The target is a YD repeat-containing protein from Kitasatospora, possibly a single domain of it.

Target sequence: MKSADTEFTGGPLDGRVLPVLLGMTHSVPKVYRVPVPAHGDTPATTLVYRRAKEYGPKGRYRWRYEYDPEG

Starting nanobody (VHH), numbered sequentially along the chain: QVQLVESGGGSVQAGGSLRLSCAASGNISSNFVMGWFRQGPGKEREGVASIISRSGKTYYTDSVKGRFTISQDNAKNTIYLQMNSLKPEDTAMYFCAGANFDYDDDGEETATQYWGRGTQVTVSS

Computed backbone of the complex, before any changes:
């Protein structure tokens, strides 16, 4: 599958595990932007998540996304 | 900005077929990647099928292999999902997604991923 199930922390996607499309590197991108169009009284916005390491008990890590409210 | 417009959803009996379309418009990069995702009742969104525009290489989740076919029309920036031998467990909101990729000054990949509004597929037993 040309996507990776990736955990999102903070912001509107907090606690979600979502498929992230992969590009030519086949790796989770450093920055993940999700434009959200206007809906109802809510204006359009862009969510920004930044890749971070989550370390396990033996020092191995996996990528996760952490919310950046400033972009 | 990129807009994604899905169409082709509906209700069918088990064993039936549907064909979904997703047209992308706007600032489409040369390395744009598109795919189909779905979210069933009480479930998380999952990948269904994806296609690499440049190579035409396709990927499928195991539960749809042999039944679903993803294809593309690059001149129209459009992907399709032919869904055959539909089962009740295929019932879901089907989403088109697409991503532009860019690179920062250090050469690291960044992505902007767009989602369509979704199209409902309902399969009755």
């Amino acid at each position: 599958m040309k996507s990776a199930d990736t955990e999102f922390t903070g912001g509107p996607l907090d606690g979600r595990v979502l498929p992230v499309l992969l590009g030519m590197t086949h790796s989770v991108p450093k920055v993940y932007r999700v434009p959200v169009p206007a809906h109802g009284d809510t204006p359009a916005t862009t969510l920004v998540y930044r890749r971070a390491k989550e370390y396990g008990p033996k020092g191995r890590y996996r990528w996760r996304y952490e919310y950046d409210p400033e972009g | 900005q990129v807009q994604l417009v899905e169409s082709g959803g509906g209700s069918v009996q088990a064993g039936g077929s549907l064909r979904l379309s997703c047209a992308a418009s706007g600032n489409i990069s040369s390395n744009f990647v598109m795919g189909w995702f779905r979210q069933g009742p009480g479930k998380e969104r999952e990948g269904v099928a994806s296609i690499i525009s440049r190579s035409g290489k396709t990927y499928y989740t195991d539960s749809v292999k042999g039944r679903f076919t993803i294809s593309q029309d690059n001149a129209k920036n459009t992907i399709y999902l032919q869904m055959n031998s539909l089962k009740p467990e295929d019932t879901a909101m089907y989403f088109c997604a697409g991503a532009n990729f860019d690179y920062d000054d250090d050469g690291e990949e960044t992505a902007t991923q767009y989602w369509g509004r979704g199209t409902q597929v309902t399969v009755s037993s």

Every structure and binding outcome here is a prediction from modeled target–binder complexes, not a measurement.

## Variant 1: Y103M

Problem: The starting nanobody is our baseline. Is Y103M, in its CDR3 loop, predicted to hurt binding?

Solution: No, it is essentially neutral, and the baseline stays. The binder's Tyr103 only grazes target Met24, and methionine makes no steady contact, so there seems to be little to lose.

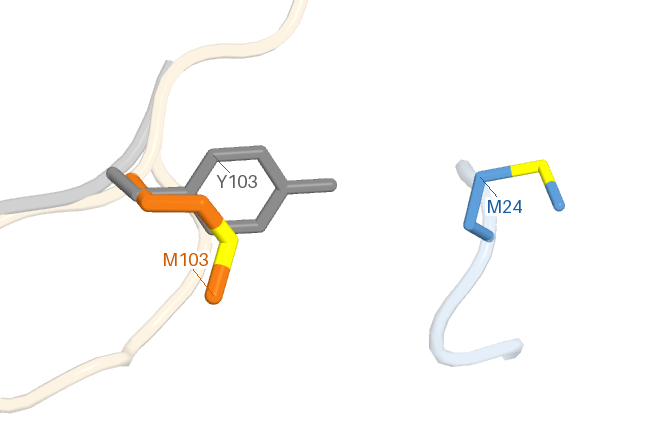
Y103M near target Met24, with the old side chain gray, the new one orange and target residues blue. The close-ups each come from a single predicted structure, whose polar contacts are dashed; the description keeps to bonds found in a majority of the models.

## Variant 2: Y59F

Problem: Would swapping the baseline for the CDR2 variant Y59F improve predicted binding?

Solution: No, it is a lateral change and is not kept. Phenylalanine rests against target Met1 and Lys2 just as tyrosine does, suggesting that the hydroxyl is dispensable.

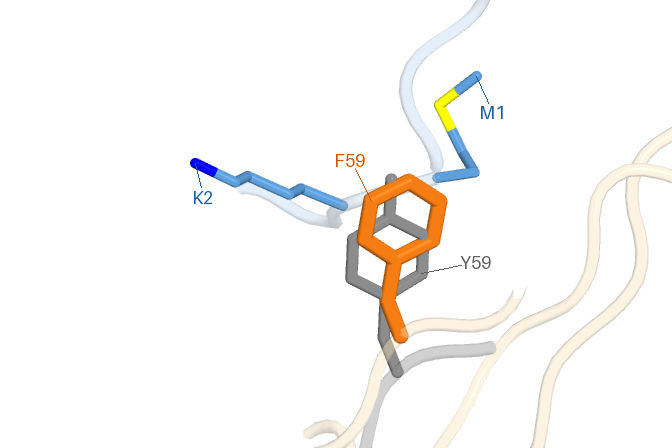
Y59F with target Met1 and Lys2.

## Variant 3: Y59Q and A99L

Problem: Should we expect tighter or looser binding after Y59Q in CDR2 and A99L in CDR3?

Solution: Much looser, so neither is kept. In the baseline, binder Tyr59 lies against target Met1 and Lys2, and binder Ala99 against target Leu21. The variant yields no reliable complex. Losing the ring or crowding Leu21 could be responsible, but the two effects cannot be separated.

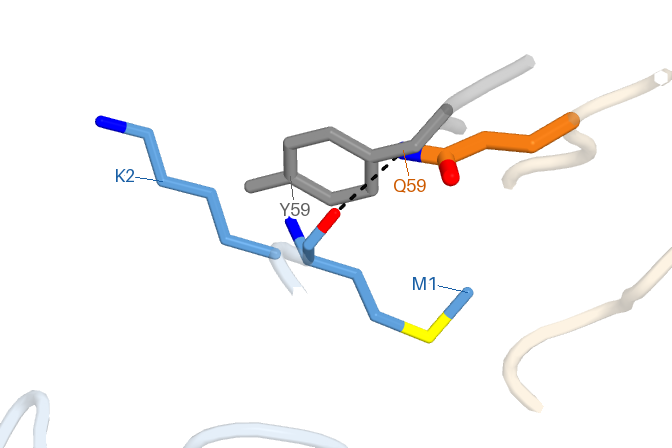
Y59Q with target Met1 and Lys2.

## Variant 4: I52N

Problem: Evaluate I52N in CDR2: is the predicted binder better, worse or equivalent?

Solution: Equivalent, and the baseline stands. The binder's Ile52 touches target Lys2, while the polar asparagine has no lasting partner on the target. That contact appears to contribute little.

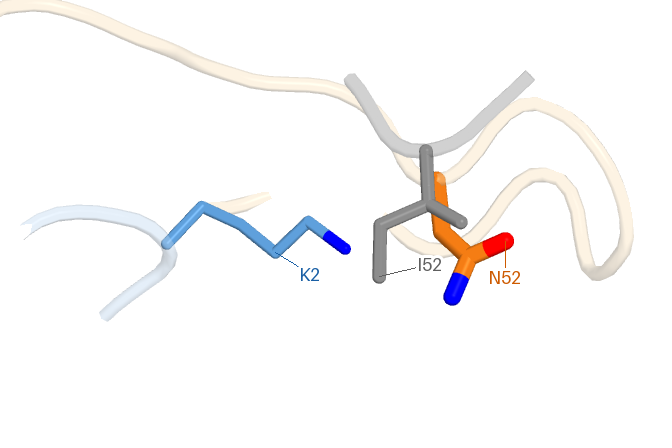
I52N beside target Lys2.

## Variant 5: F101M and Y103M

Problem: Is the CDR3 pair F101M and Y103M predicted to harm or help the complex?

Solution: Neither, and the pair is not kept. Like the phenylalanine it replaces, binder Met101 covers target Leu21, Leu22, Gly23 and Pro29. Binder Met103 touches target Thr25, where tyrosine grazed Met24. Since Y103M alone is neutral, a large, flexible hydrophobic side chain can apparently stand in for the ring at 101.

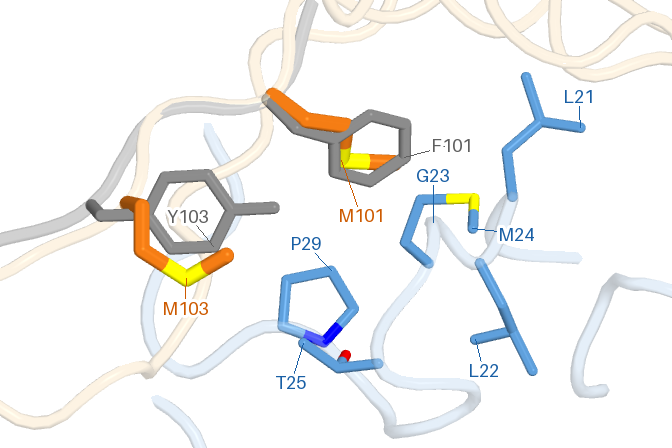
F101M and Y103M with target Leu21, Leu22, Gly23, Met24, Thr25 and Pro29.

## Variant 6: Q113L

Problem: Does Q113L, in CDR3, hurt predicted binding?

Solution: Yes, binding is expected to suffer, so glutamine stays. Binder Gln113 lies against target Leu21 and Tyr32, hydrogen bonding to the Leu21 backbone and to Tyr32. Leucine keeps the Tyr32 packing and the backbone pairing with target Arg33, but loses the rest. Even between hydrophobic neighbors, a polar amide seems valuable when it has a backbone group to bond with.

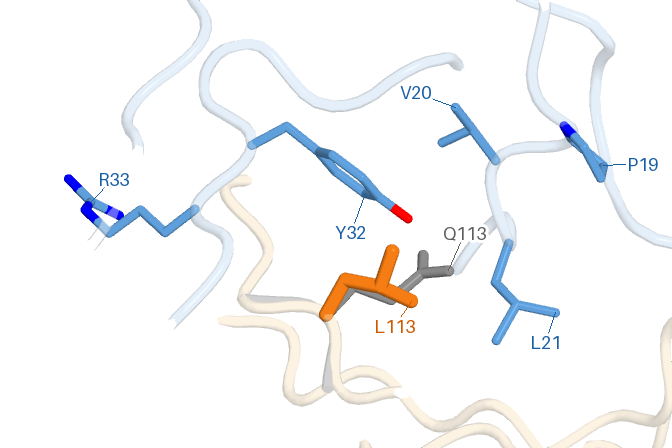
Q113L among target Pro19, Val20, Leu21, Tyr32 and Arg33.

## Variant 7: T112Q

Problem: Would the CDR3 variant T112Q be a predicted improvement on the baseline?

Solution: No, it is a setback and is dropped. Threonine and glutamine both sit against target Arg33 and Pro35. Binder Gln113 loses its hydrogen bond to target Tyr32, but that also happens in the neutral variant 1, so the contacts do not explain the decline.

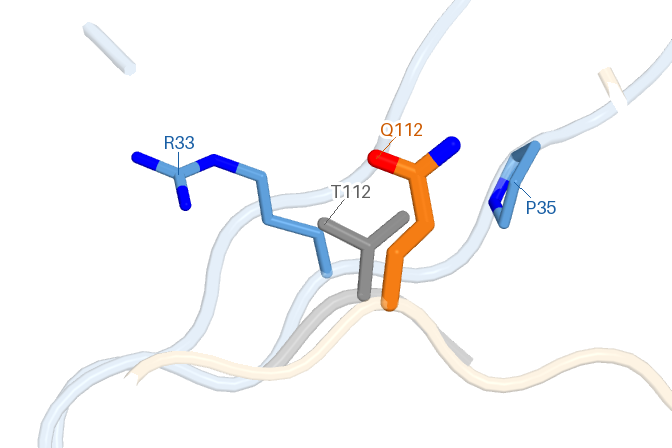
T112Q with target Arg33 and Pro35.

## Variant 8: A97R and G98A

Problem: Is modeled binding tighter or looser after A97R and G98A, at the start of CDR3?

Solution: Looser, and both are discarded. The original residues only brush target Leu21. Binder Arg97 packs against it and hydrogen bonds to the target's Pro19 backbone, while binder Ala98 remains marginal. Elsewhere, binder Tyr59 loses target Lys2, and binder Gln113 loses its bond to target Tyr32. Added bulk may disturb the fit, though neither mutation can be singled out.

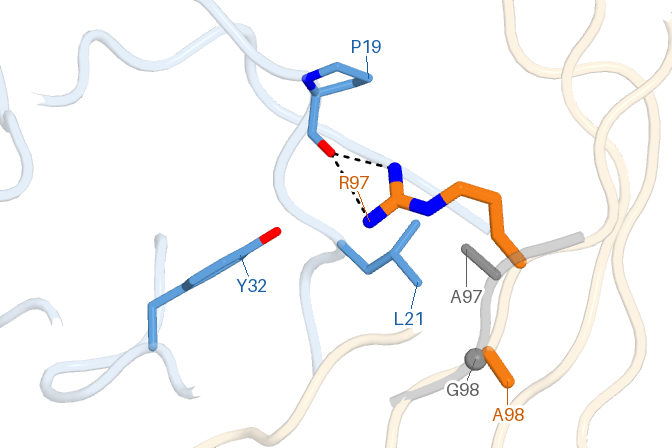
A97R and G98A near target Pro19, Leu21 and Tyr32.

## Variant 9: A97Y

Problem: Does A97Y alone make a better, worse or equivalent binder in the model?

Solution: A worse one, so alanine stays. Tyrosine reaches target Leu21 more fully, but binder Ala99 loses that residue, binder Phe101 loses target Leu22, and binder Tyr59 loses target Lys2. New contacts form with target Met1, while binder Glu44 comes close to the like-charged target Asp5. As with arginine, a large side chain at 97 seems to gain contact at the expense of the wider interface.

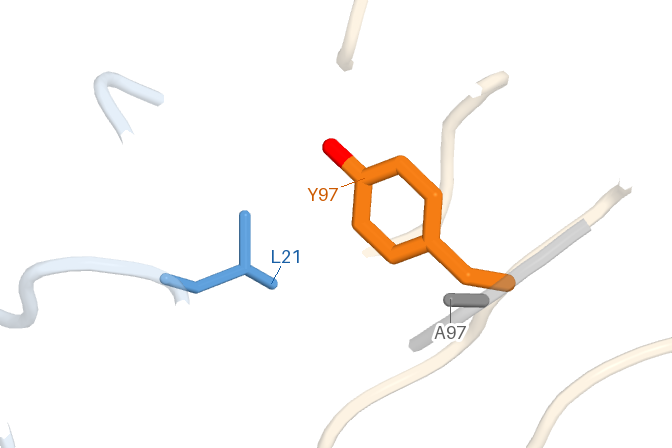
A97Y with target Leu21.

## Variant 10: F101Y and T112Q

Problem: Are F101Y and T112Q together, both in CDR3, expected to be harmful or helpful?

Solution: Very harmful, and neither is kept. In the baseline, binder Phe101 covers target Leu21 to Gly23 and Pro29, while binder Thr112 meets target Arg33 and Pro35. The variant has no dependable pose to inspect. T112Q is already unfavorable alone, and the steeper fall suggests that the hydroxyl at 101 adds a cost.

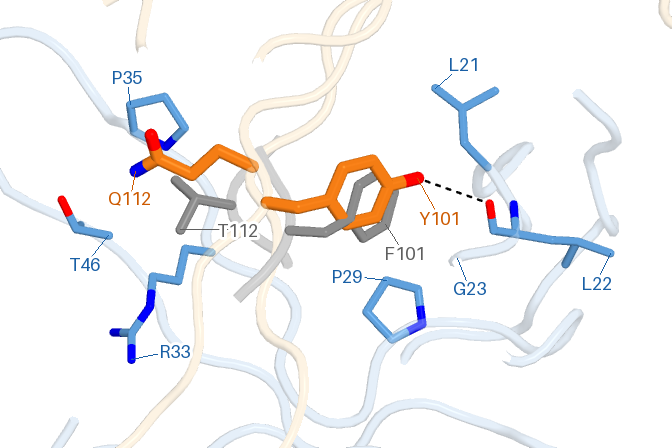
F101Y and T112Q with target Leu21, Leu22, Gly23, Pro29, Arg33, Pro35 and Thr46.

## Variant 11: F101A

Problem: Should we expect F101A to hurt binding?

Solution: Yes, severely, so phenylalanine stays. No convincing complex is predicted. Alanine is probably too short to cover target Leu21, Leu22, Gly23 and Pro29 as phenylalanine and methionine do. Burying this largely nonpolar patch appears central to the interface.

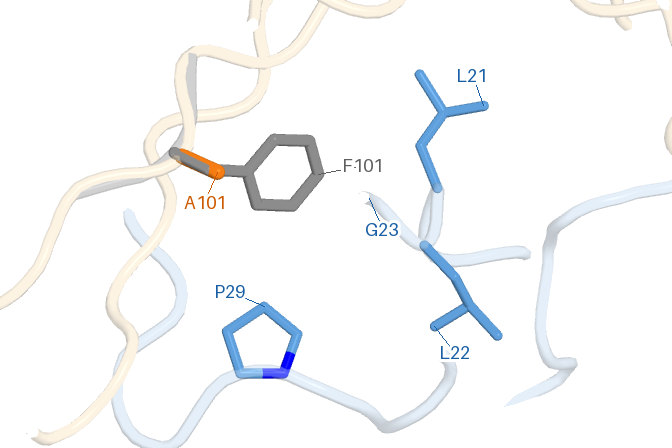
F101A with target Leu21, Leu22, Gly23 and Pro29.

## Variant 12: I52R

Problem: Would replacing the baseline with the CDR2 variant I52R improve predicted binding?

Solution: No, it is a sideways move and is not adopted. Where isoleucine touches target Lys2, arginine reaches target Gly23 and Met24 and hydrogen bonds to the Gly23 backbone. Binder Phe101 meanwhile loses target Pro29. Taken with I52N, this suggests a tolerant position where extra contacts need not bring a benefit.

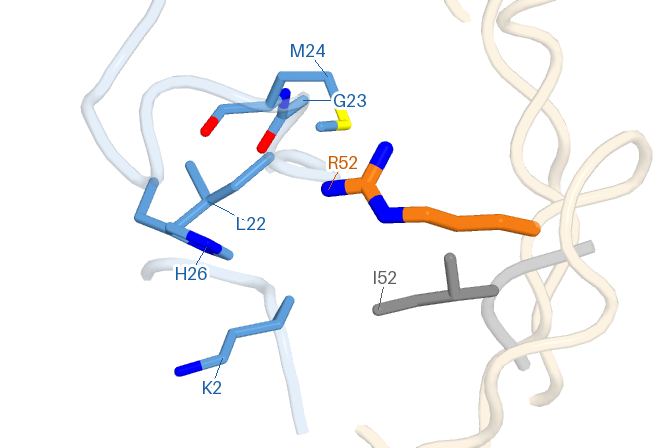
I52R with target Lys2, Leu22, Gly23, Met24 and His26.

## Variant 13: Y114N

Problem: Is tighter or looser binding predicted after Y114N, at the end of CDR3?

Solution: Tighter, and this variant becomes the baseline. Asparagine touches target Pro35 as tyrosine does, so the local contact does not explain the gain. Farther along the loop, binder Tyr103 now packs against target Met24 and hydrogen bonds to its backbone. Binder Phe101 loses target Pro29, and binder Asp104 loses its salt bridge to target Lys30. The smaller residue may let CDR3 settle differently.

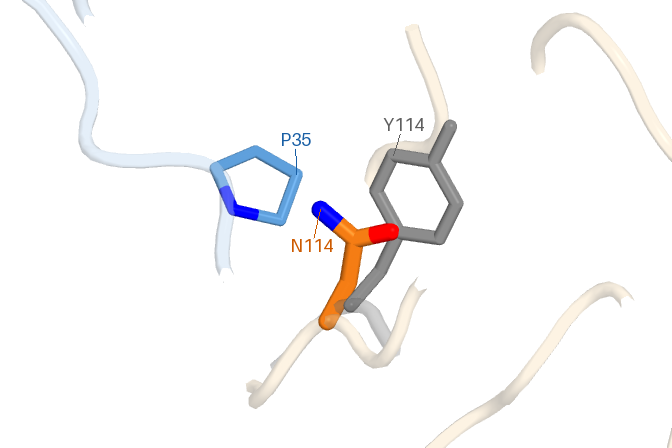
Y114N with target Pro35.

## Variant 14: F101Y

Problem: Against the baseline carrying Y114N, is F101Y predicted to be better, worse or equivalent?

Solution: Worse, and it is dropped. Tyrosine hydrogen bonds to the backbone of target Leu21, Leu22 and Gly23, but gives up phenylalanine's packing against Leu21. Binder Tyr103 also loses its bond to target Met24. A buried hydroxyl must shed its water, and the new bonds may not repay that cost. This fits the preference for large nonpolar residues seen at 101.

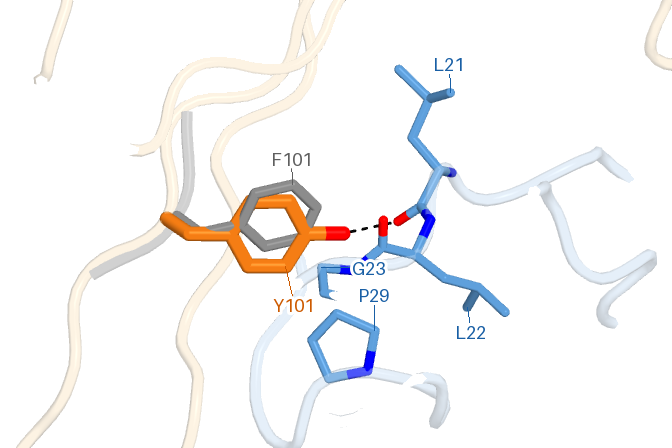
F101Y with target Leu21, Leu22, Gly23 and Pro29.

## Variant 15: R54P and T112V

Problem: In the model, do R54P in CDR2 and T112V in CDR3 harm or help the complex?

Solution: They harm it greatly, and neither is kept. Binder position 54 has no steady target contact before or after, and valine retains threonine's contacts with target Arg33 and Pro35. Nearby, binder Glu109 loses a backbone bond to target Val31, and binder Thr110 loses target Arg33. Proline could distort CDR2, or the threonine hydroxyl could matter, but this pair cannot tell us which.

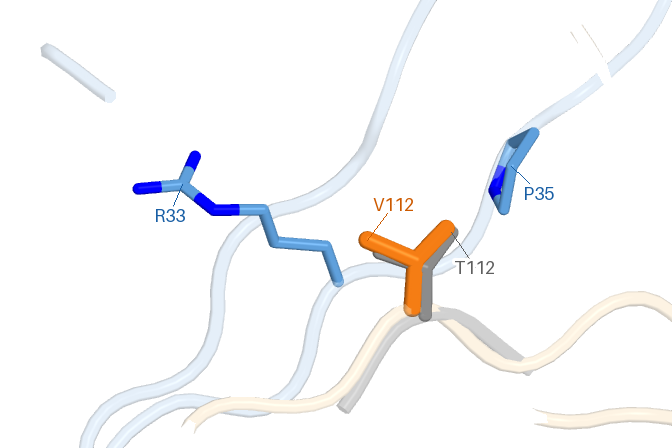
T112V with target Arg33 and Pro35.

## Variant 16: T110L and A111V

Problem: Do T110L and A111V, neighbors in CDR3, hurt predicted binding?

Solution: No, they help, and both join Y114N in the baseline. Binder Leu110 keeps threonine's contact with target Val31 but not with Arg33. Binder Val111 retains alanine's packing on target Pro29 and its backbone bonds to Val31 and Arg33, and also reaches Tyr32. The salt bridge from binder Asp104 to target Lys30 returns, although binder Tyr103, Glu109 and Gln113 lose hydrogen bonds.

This part of CDR3 pairs with a target strand. Larger nonpolar side chains plausibly suit its neighbors there, and valine favors strand geometry, but the credit belongs to the pair.

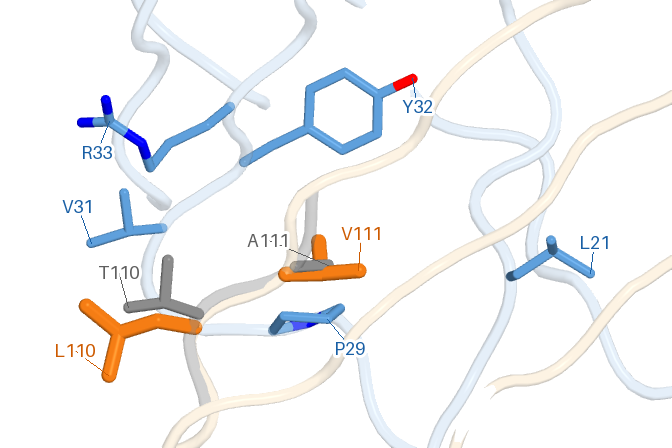
T110L and A111V with target Leu21, Pro29, Val31, Tyr32 and Arg33.

## Variant 17: E108R

Problem: Would the CDR3 variant E108R improve on the baseline's predicted binding?

Solution: No, it is a step back, so glutamate stays. Binder Glu108 lies against target Lys30 and forms a salt bridge with target Arg51. Arginine keeps the Lys30 contact but puts a positive charge beside Arg51, probably turning attraction into repulsion.

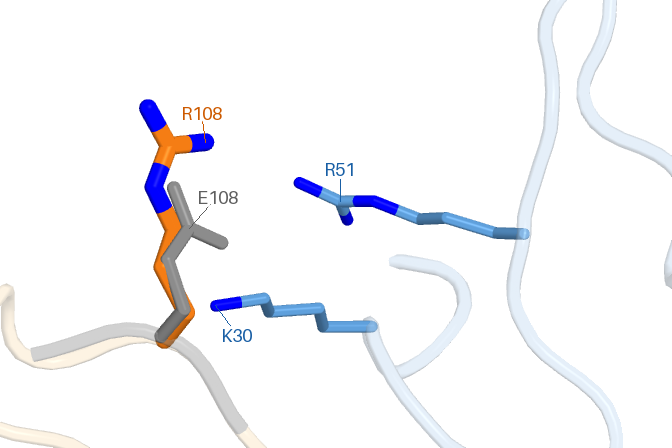
E108R with target Lys30 and Arg51.

## Variant 18: D104Y

Problem: Should D104Y, in CDR3, give tighter or looser predicted binding?

Solution: Far looser, so aspartate stays. The salt bridge to target Lys30 disappears, and tyrosine finds no steady partner. The pose also shifts, with binder Phe37 losing target Pro19 and binder Tyr59 losing target Lys2. Variant 13 improves without this salt bridge, so the bulky ring or a changed loop shape may matter as well as the lost charge.

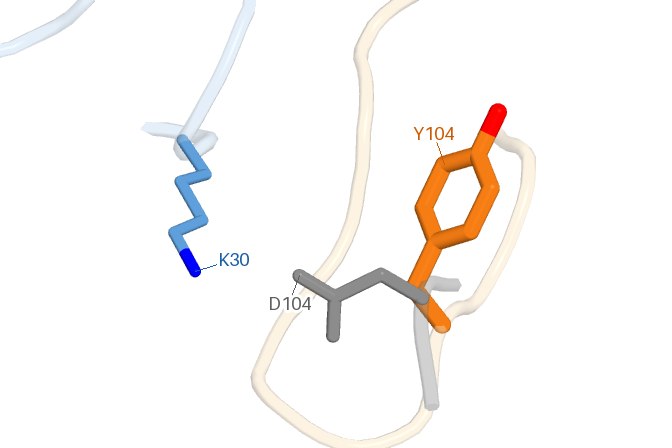
D104Y with target Lys30.

## What the target favors

The best design overall is variant 16, carrying T110L, A111V and Y114N. It is predicted to bind far better than the starting nanobody, with a confidently modeled interface.

Final sequence: QVQLVESGGGSVQAGGSLRLSCAASGNISSNFVMGWFRQGPGKEREGVASIISRSGKTYYTDSVKGRFTISQDNAKNTIYLQMNSLKPEDTAMYFCAGANFDYDDDGEELVTQNWGRGTQVTVSS

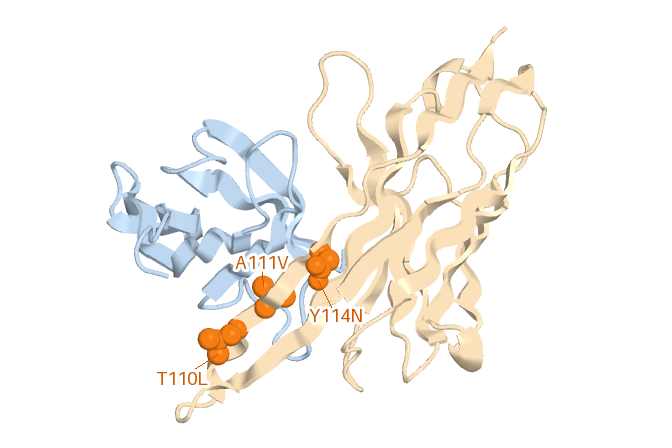
The final complex, with the target pale blue, the binder pale orange and side chains that differ from the start as orange spheres.

The predictions favor a CDR3 whose residues 109 to 113 pair, backbone to backbone, with target Lys30 to Arg33. Along this stretch they favor nonpolar Leu110 and Val111 together, threonine at 112, and glutamine at 113 to bond with the target backbone around Leu21. Asparagine does better than tyrosine at 114.

Binder position 101 needs a large nonpolar side chain, phenylalanine or apparently methionine, over target Leu21 to Gly23. Acidic residues at binder 104 and 108 suit target Lys30 and Arg51. Framework residues Phe37 and Trp115 flank target Pro19, though neither is varied here. Binder positions 52 and 103 tolerate the substitutions tried, and 59 accepts either tyrosine or phenylalanine.

The predictions argue against alanine or tyrosine at 101, bulk at 97, glutamine at 112, leucine at 113, a positive charge at 108 and tyrosine at 104. New contacts, even hydrogen bonds, seem to offer little when they displace the packing around target Leu21.